# Designing a minibinder for an AB hydrolase-1 domain-containing protein

The target is an AB hydrolase-1 domain-containing protein from Chloroflexota.

Target sequence: MTNNTNNPAGNYAAVNGINLYYEIHGTGEPLIMLHGGFGTFDMFAALSPALMRDHQVIGVDLYGHGRTAITDRAIDFEQMGDDIASLIQHLGLEKADVLGYSLGGAVALQTAIRHPERVNKLVLISAPFKHTGWHSETQTGMSSIALSSSLALLYMKPI

Starting binder sequence: MEIYQLNIYDKGTVEILIINDKGEEYVYFKEGVTEEELDKIIEAFVSGDLEKIIKELKFKRIK

Predicted complex (target, then binder):
């Protein structure tokens, strides 16, 4: 018996007034994976096994998504970035690699901007994943370019 | 901090942005990237062997 999530890898971190759902898979260098809008960690199901071979993959359901319940706190990318930094500290990690897709890319970027000492490598992915259990289905050809090169440079100013 | 951005468009069109610790920007481009190739690229972003995969998959440098 692990926790109250029905997932033996699942757990909750009480951070910043929320109960943030996360899963830990594999061992090695810590890698936090942040899903896109309307998603959960489950969207990475096709990709994460390859990464689990060489990394401690830390999957997250972002605030207000999936197994992370919304509270009276507003949806705010800066605060969600703070949640990720708090999770890193909660897990006893000095720093971690952070990968974010679309909305999760914006959160990953805020984590790196606001807490650069907590982020080793930042990986931003702007398109949906086909095998992740995405509800978006046939993909409308949509590339969720929420983080264009110009926008990424704006958020990645020296701190 | 090293920063990597992967932009994915229709028909396997992929753009890779790398910003190194000195703030220097490198941009690579390729059309027709498959899902299997994309998984290798993402794994390489994390594992740090990205230059090798960029060459192996024959991305064009455009910046």
């Amino acid at each position: 018996m692990t926790n109250n999530t029905n997932n033996p890898a699942g757990n909750y971190a009480a951070v910043n007034g929320i109960n943030l759902y996360y899963e830990i898979h594999g061992t090695g260098e810590p890698l936090i994976m942040l899903h896109g809008g309307f998603g959960t960690f489950d969207m990475f199901a096709a990709l994460s096994p390859a990464l689990m071979r060489d990394h401690q993959v830390i999957g997250v359901d972002l605030y207000g998504h999936g197994r992370t319940a919304i509270t009276d706190r507003a949806i705010d990318f800066e605060q969600m970035g703070d949640d990720i930094a708090s999770l890193i500290q909660h897990l006893g990690l000095e720093k971690a690699d952070v990968l974010g897709y679309s909305l999760g890319g914006a959160v990953a970027l805020q984590t790196a901007i606001r807490h650069p000492e907590r982020v080793n490598k930042l990986v931003l992915i702007s398109a949906p994943f086909k095998h992740t259990g995405w509800h978006s289905e046939t993909q409308t050809g949509m590339s969720s370019i929420a983080l264009s090169s110009s926008l990424a440079l704006l958020y990645m100013k020296p701190i | 901090m090293e920063i990597y951005q992967l932009n994915i468009y229709d028909k396997g069109t992929v753009e890779i942005l790398i910003i190194n610790d000195k703030g220097e920007e490198y941009v690579y481009f390729k059309e027709g990237v498959t899902e299997e190739e994309l998984d290798k690229i993402i794994e390489a972003f994390v594992s740090g062997d990205l230059e090798k995969i960029i060459k192996e998959l024959k991305f064009k440098r455009i910046k």

All structures and effects on binding described here are computed, and none has been measured.

Round 1. The starting binder is the first template. The mutation is E to Q at position 35, in binder helix 1, where the glutamate grazes target K130 and H131. Predicted binding is essentially unchanged, and the template stays. The binder shifts, and Q35 makes no lasting contact, suggesting that the negative charge contributes little.

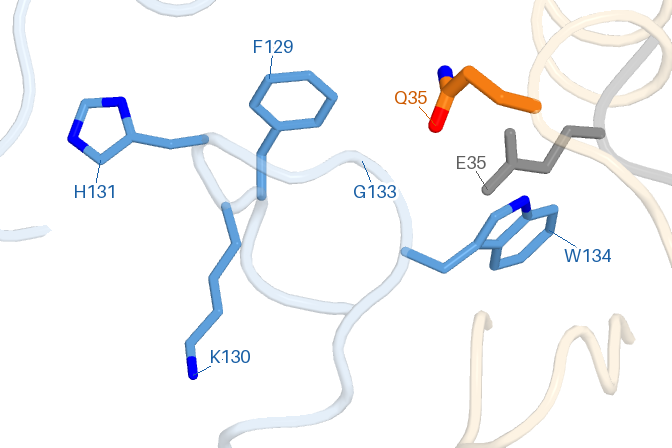
E to Q at position 35 near target K130 and H131, with the old side chain gray, the new one orange and target residues blue. Here and below, any dashes link polar atoms that lie close in one sampled model; the text follows the consensus of the predictions, so the two can differ.

Round 2. The same lightly touching glutamate changes from E to R at position 35. Again the prediction hardly moves, and the template is kept. R35 has no steady partner, although in the shifted pose binder V46 gains a hydrogen bond from its backbone to target H55. Negative, neutral and positive side chains fare alike, probably because this position is peripheral.

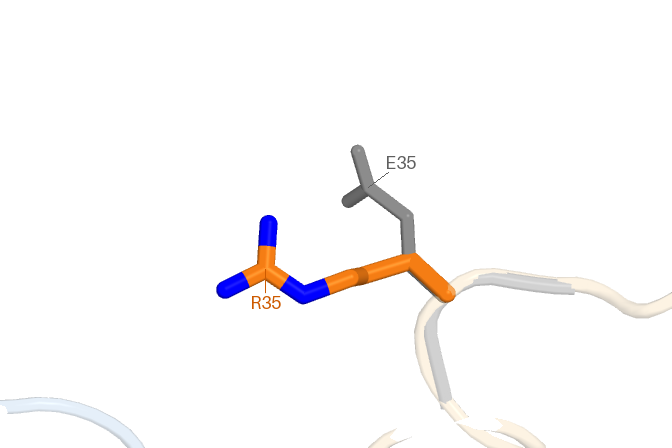
E to R at position 35, with the old binder laid onto the new pose and no target residue close enough to draw.

Round 3. In binder strand 1, the mutation is Q to I at position 5, where the glutamine rests against target L124. Predicted binding is greatly improved, and this design becomes the template. I5 meets both L124 and L151 of the target, the pose shifts, and binder I8 gains backbone hydrogen bonding with target S126. Isoleucine likely suits these leucines better than a polar amide does, and its branched side chain also favors a strand conformation.

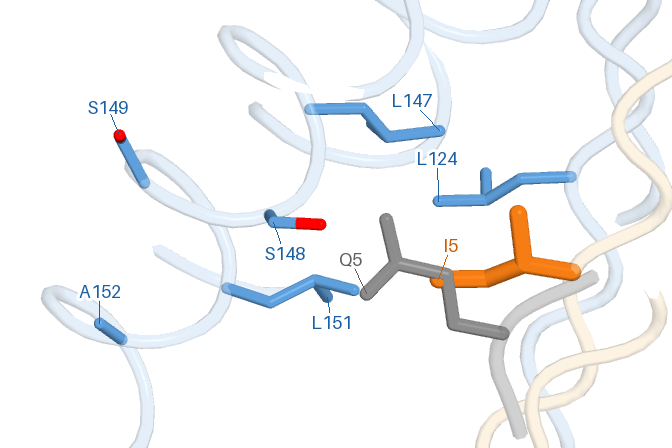
Q to I at position 5, with target L124, L151 and neighboring residues.

Round 4. The mutation F to E at position 29 replaces a residue of binder strand 3 that has no steady target contact. It is expected to hurt, so it is dropped. E29 also stays off the target. As the pose shifts, binder L17 meets target L147, while binder I8 leaves target A127. Any effect is presumably indirect, and the contacts offer no clear explanation.

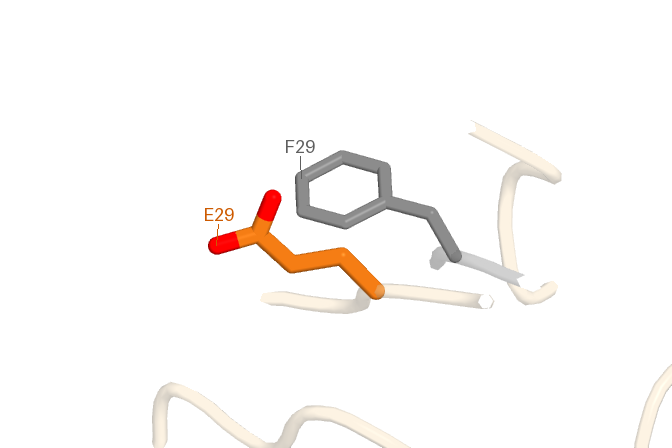
F to E at position 29, with no target residue close enough to draw.

Round 5. Binder helix 1 receives S to N at position 47, where the serine makes no lasting contact. Predicted binding is reduced, and the serine stays. N47 brushes target D54 and H55. The larger side chain may fit awkwardly there, but such light contact does not establish a cause.

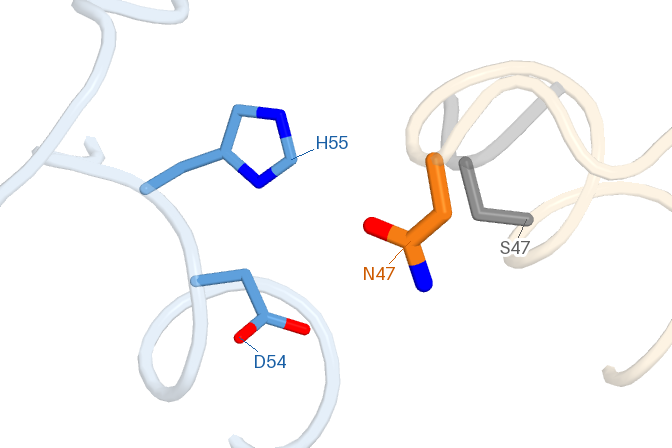
S to N at position 47, beside target D54 and H55.

Round 6. The mutation is Y to R at position 4, in binder strand 1. The tyrosine lies against target K121 and V123, and its backbone hydrogen-bonds with that of target L122 and L124. Predicted binding falls, and the template stands. R4 keeps the backbone pairing but loses V123 and puts a positive charge beside K121. The pose shifts, separating binder I42 from target I125 and breaking the hydrogen bond from binder F45 to K121. Charge repulsion and lost hydrophobic contact are plausible causes.

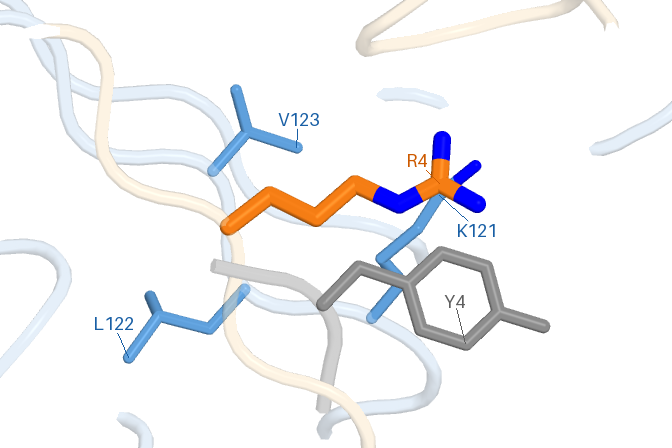
Y to R at position 4, with target K121, L122 and V123.

Round 7. In binder helix 1, the mutation is F to Y at position 45. The phenylalanine contacts target V123, and its backbone hydrogen-bonds to target K121. The change is expected to hurt and is not kept. Y45 preserves these interactions and also leans against K121. Its added hydroxyl may be costly to bury in largely hydrophobic surroundings.

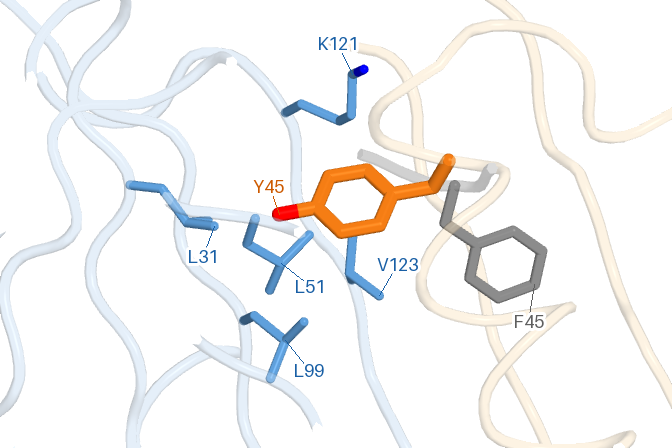
F to Y at position 45, among target L31, L51, L99, K121 and V123.

Round 8. The tyrosine lying against target K121 and V123 now changes from Y to L at position 4. Predicted binding is much improved, making this the new template. L4 keeps V123 and the backbone pairing but no longer touches K121. In the shifted pose, binder E2 and F45 settle against that lysine, and E2 forms a salt bridge with it. Binder I42 and V46 lose contact with target I125 and L31, respectively. Leucine probably covers V123 while leaving K121 room for other partners, without the repulsion that arginine brings.

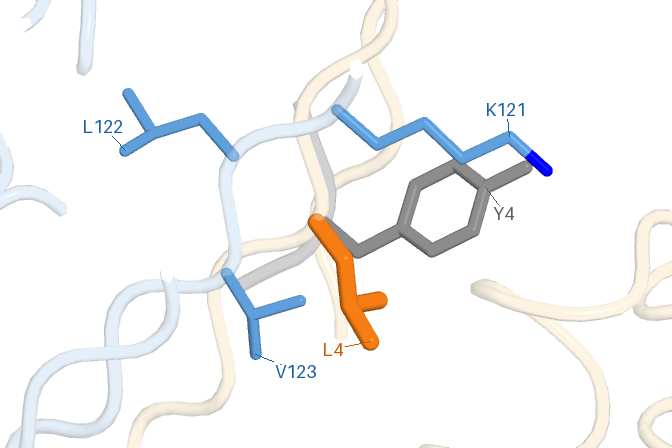
Y to L at position 4, with target K121, L122 and V123.

Round 9. The mutation K to G at position 58 removes a side chain from a binder loop, at a site with no steady target contact. Predicted binding is about the same, and the template is retained. G58 likewise has no partner, though binder Y9 gains contact with target P128. The lysine appears to matter little to the interface.

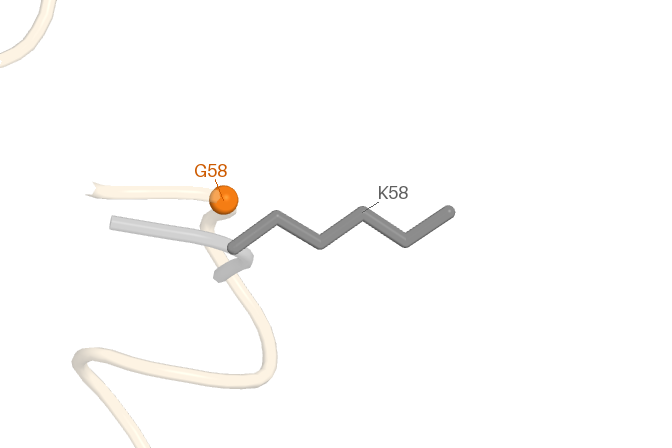
K to G at position 58, with no target residue close enough to draw.

Round 10. The mutation is E to L at position 43, in binder helix 1. The glutamate contacts target L51 and sits near the like charge of target D54. No clear change in binding is predicted, so the glutamate stays. L43 only skims target A50 and L51. Relief from repulsion may be offset by looser packing.

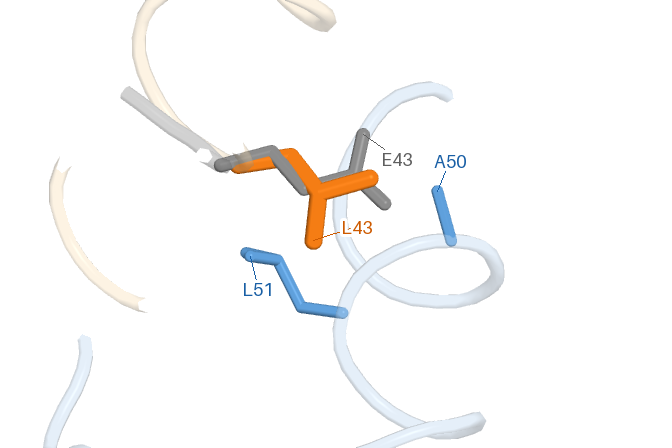
E to L at position 43, beside target A50 and L51.

Round 11. Binder strand 1 receives L to F at position 6. The leucine rests against target I125 and forms backbone hydrogen bonds with target L124 and S126. Predicted binding is sharply reduced, and the mutation is discarded. F6 keeps these interactions, and the shifted binder even adds contacts between its I5, Y9 and I19 and target L151, P128 and Y155, respectively. The contacts do not explain the loss, though the larger ring may strain the fit.

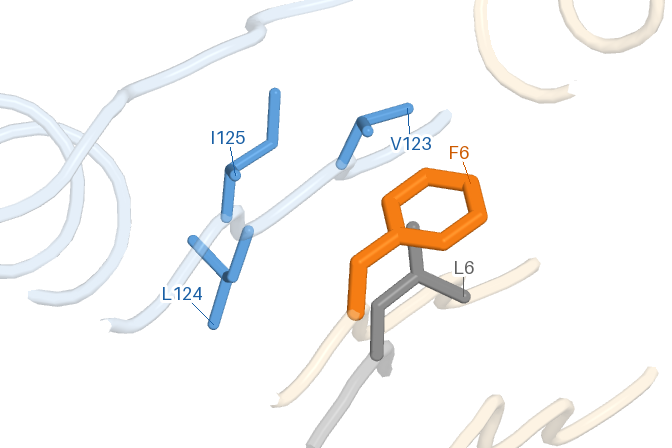
L to F at position 6, with target V123, L124 and I125.

Round 12. At the binder's N terminus, the mutation is M to Y at position 1. The methionine nestles among target A112, P116, V119 and L122. The change is expected to hurt badly, and the template stays. Y1 loses V119 but keeps the others. The pose shifts, and binder E2 no longer lies against target K121, although binder I3 and I5 gain contacts with target leucines. Flexible methionine likely fits this hydrophobic site better than a rigid ring.

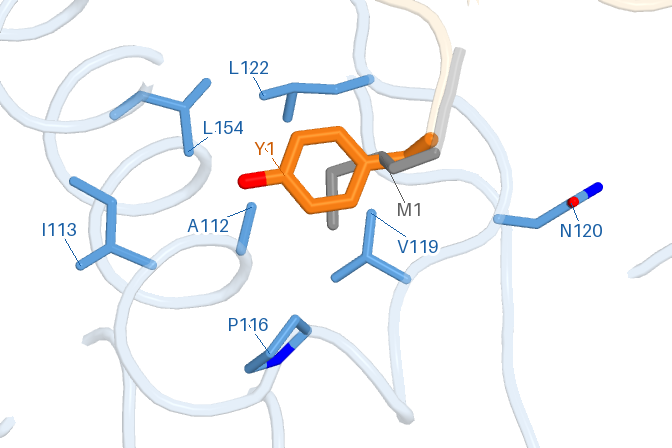
M to Y at position 1, with target A112, P116, V119 and L122 among the residues drawn.

Round 13. The mutation is E to A at position 2, in the binder's N-terminal loop. The glutamate lies against target K121, forms a salt bridge with it, and pairs its backbone with target L122. Predicted binding is reduced, so E2 remains. A2 keeps only the backbone pairing, which suggests that the acidic side chain's interaction with the lysine is useful.

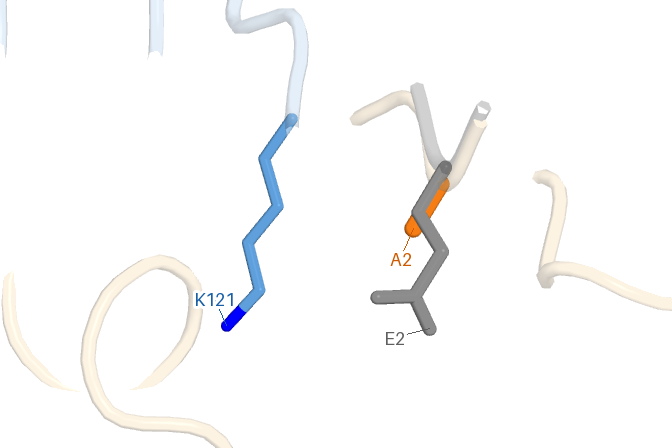
E to A at position 2, next to target K121.

Round 14. In binder strand 2, the mutation is L to F at position 17, where the leucine just reaches target S148. Predicted binding holds roughly level, as the template does not change. F17 rests against target L153, and binder E25 gains a salt bridge with target K157. These additions may be too peripheral to count for much.

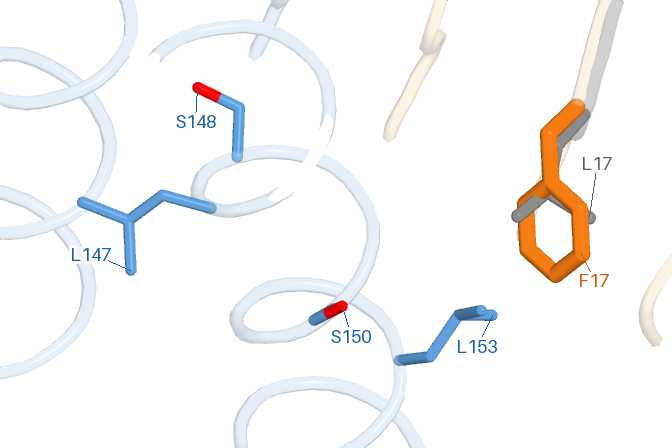
L to F at position 17, near target L147, S148, S150 and L153.

Round 15. The mutation is D to I at position 39, in binder helix 1. The aspartate contacts target L47 and hydrogen-bonds to target W134. The change is expected to help, and it enters the template. I39 keeps L47 but gives up the hydrogen bond. The pose shifts, binder I42 takes over from E43 against target L51, and binder Y9 meets target P128. A hydrophobic side chain beside L47 is probably worth more than the lost polar interaction.

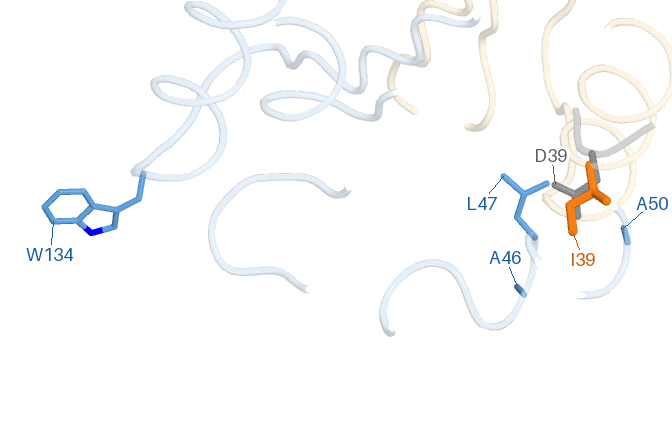
D to I at position 39, with target A46, L47, A50 and W134.

Round 16. Binder strand 1 receives I to P at position 8, where the backbone hydrogen-bonds with target S126. Predicted binding is reduced, and the isoleucine stays. P8 contacts target I125 but loses the S126 pairing. In the shifted pose, binder V46 gains a hydrogen bond to target H55, while binder M1 leaves target A112, P116 and V119. Proline lacks a backbone NH and restricts the chain, which likely disturbs the strand pairing.

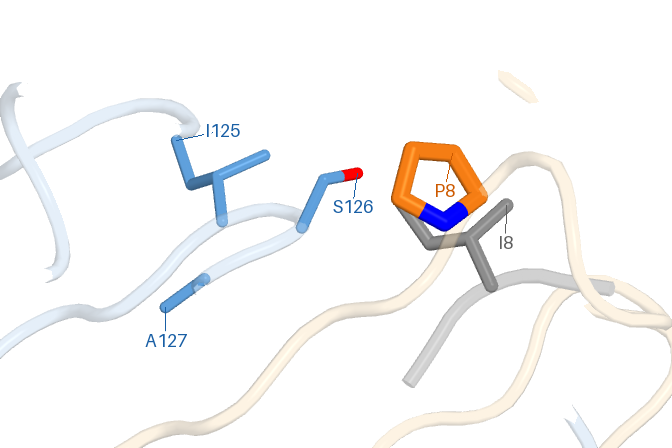
I to P at position 8, with target I125, S126 and A127.

Round 17. The mutation F to E at position 29 is made on the current template, where the phenylalanine still has no steady target contact. This time predicted binding is about unchanged, and the template is kept. E29 stays off the target, while binder I5 regains a contact with target L151 that the template lacks. The contrast with round 4 suggests that a mutation's effect can depend on the surrounding sequence.

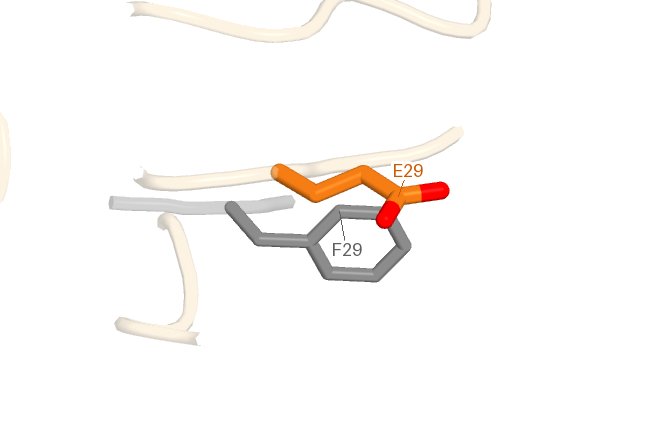
F to E at position 29 on the current template, with no target residue close enough to draw.

The best design is the template from round 15, carrying Y to L at position 4, Q to I at position 5 and D to I at position 39. Its predicted binding is greatly improved over the start, and its interface is modelled with confidence.

Final binder sequence: MEILILNIYDKGTVEILIINDKGEEYVYFKEGVTEEELIKIIEAFVSGDLEKIIKELKFKRIK

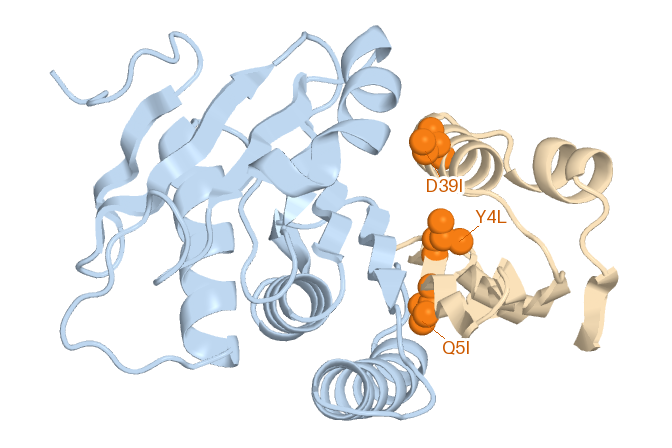
The final complex, with the target pale blue, the binder pale orange and the side chains that differ from the start as orange spheres.

The predictions favor a binder that pairs its backbone with the target strand at L122, L124 and S126, using positions 2, 4, 6 and 8. Along that stretch they favor aliphatic side chains: leucine at 4 against target V123, isoleucine at 5 against L124, and leucine at 6 against I125. Methionine at 1 suits the site formed by target A112, P116, V119 and L122, and glutamate at 2 complements K121.

Binder helix 1 supplies the other main part of the modelled interface. Isoleucine is favored over aspartate at 39, and joins binder I42 in covering target L47 and L51. Phenylalanine at 45 meets target V123, while the backbone at 45 and 46 hydrogen-bonds to K121. The mutations tried at binder positions 17, 35, 43 and 58 make little predicted difference.

The predictions argue against aromatic replacements at binder positions 1 and 6, alanine at 2, a positive charge at 4, proline at 8, tyrosine at 45 and asparagine at 47. Overall, they favor intact strand pairing and well-fitted hydrophobic side chains over added bulk or extra peripheral contacts.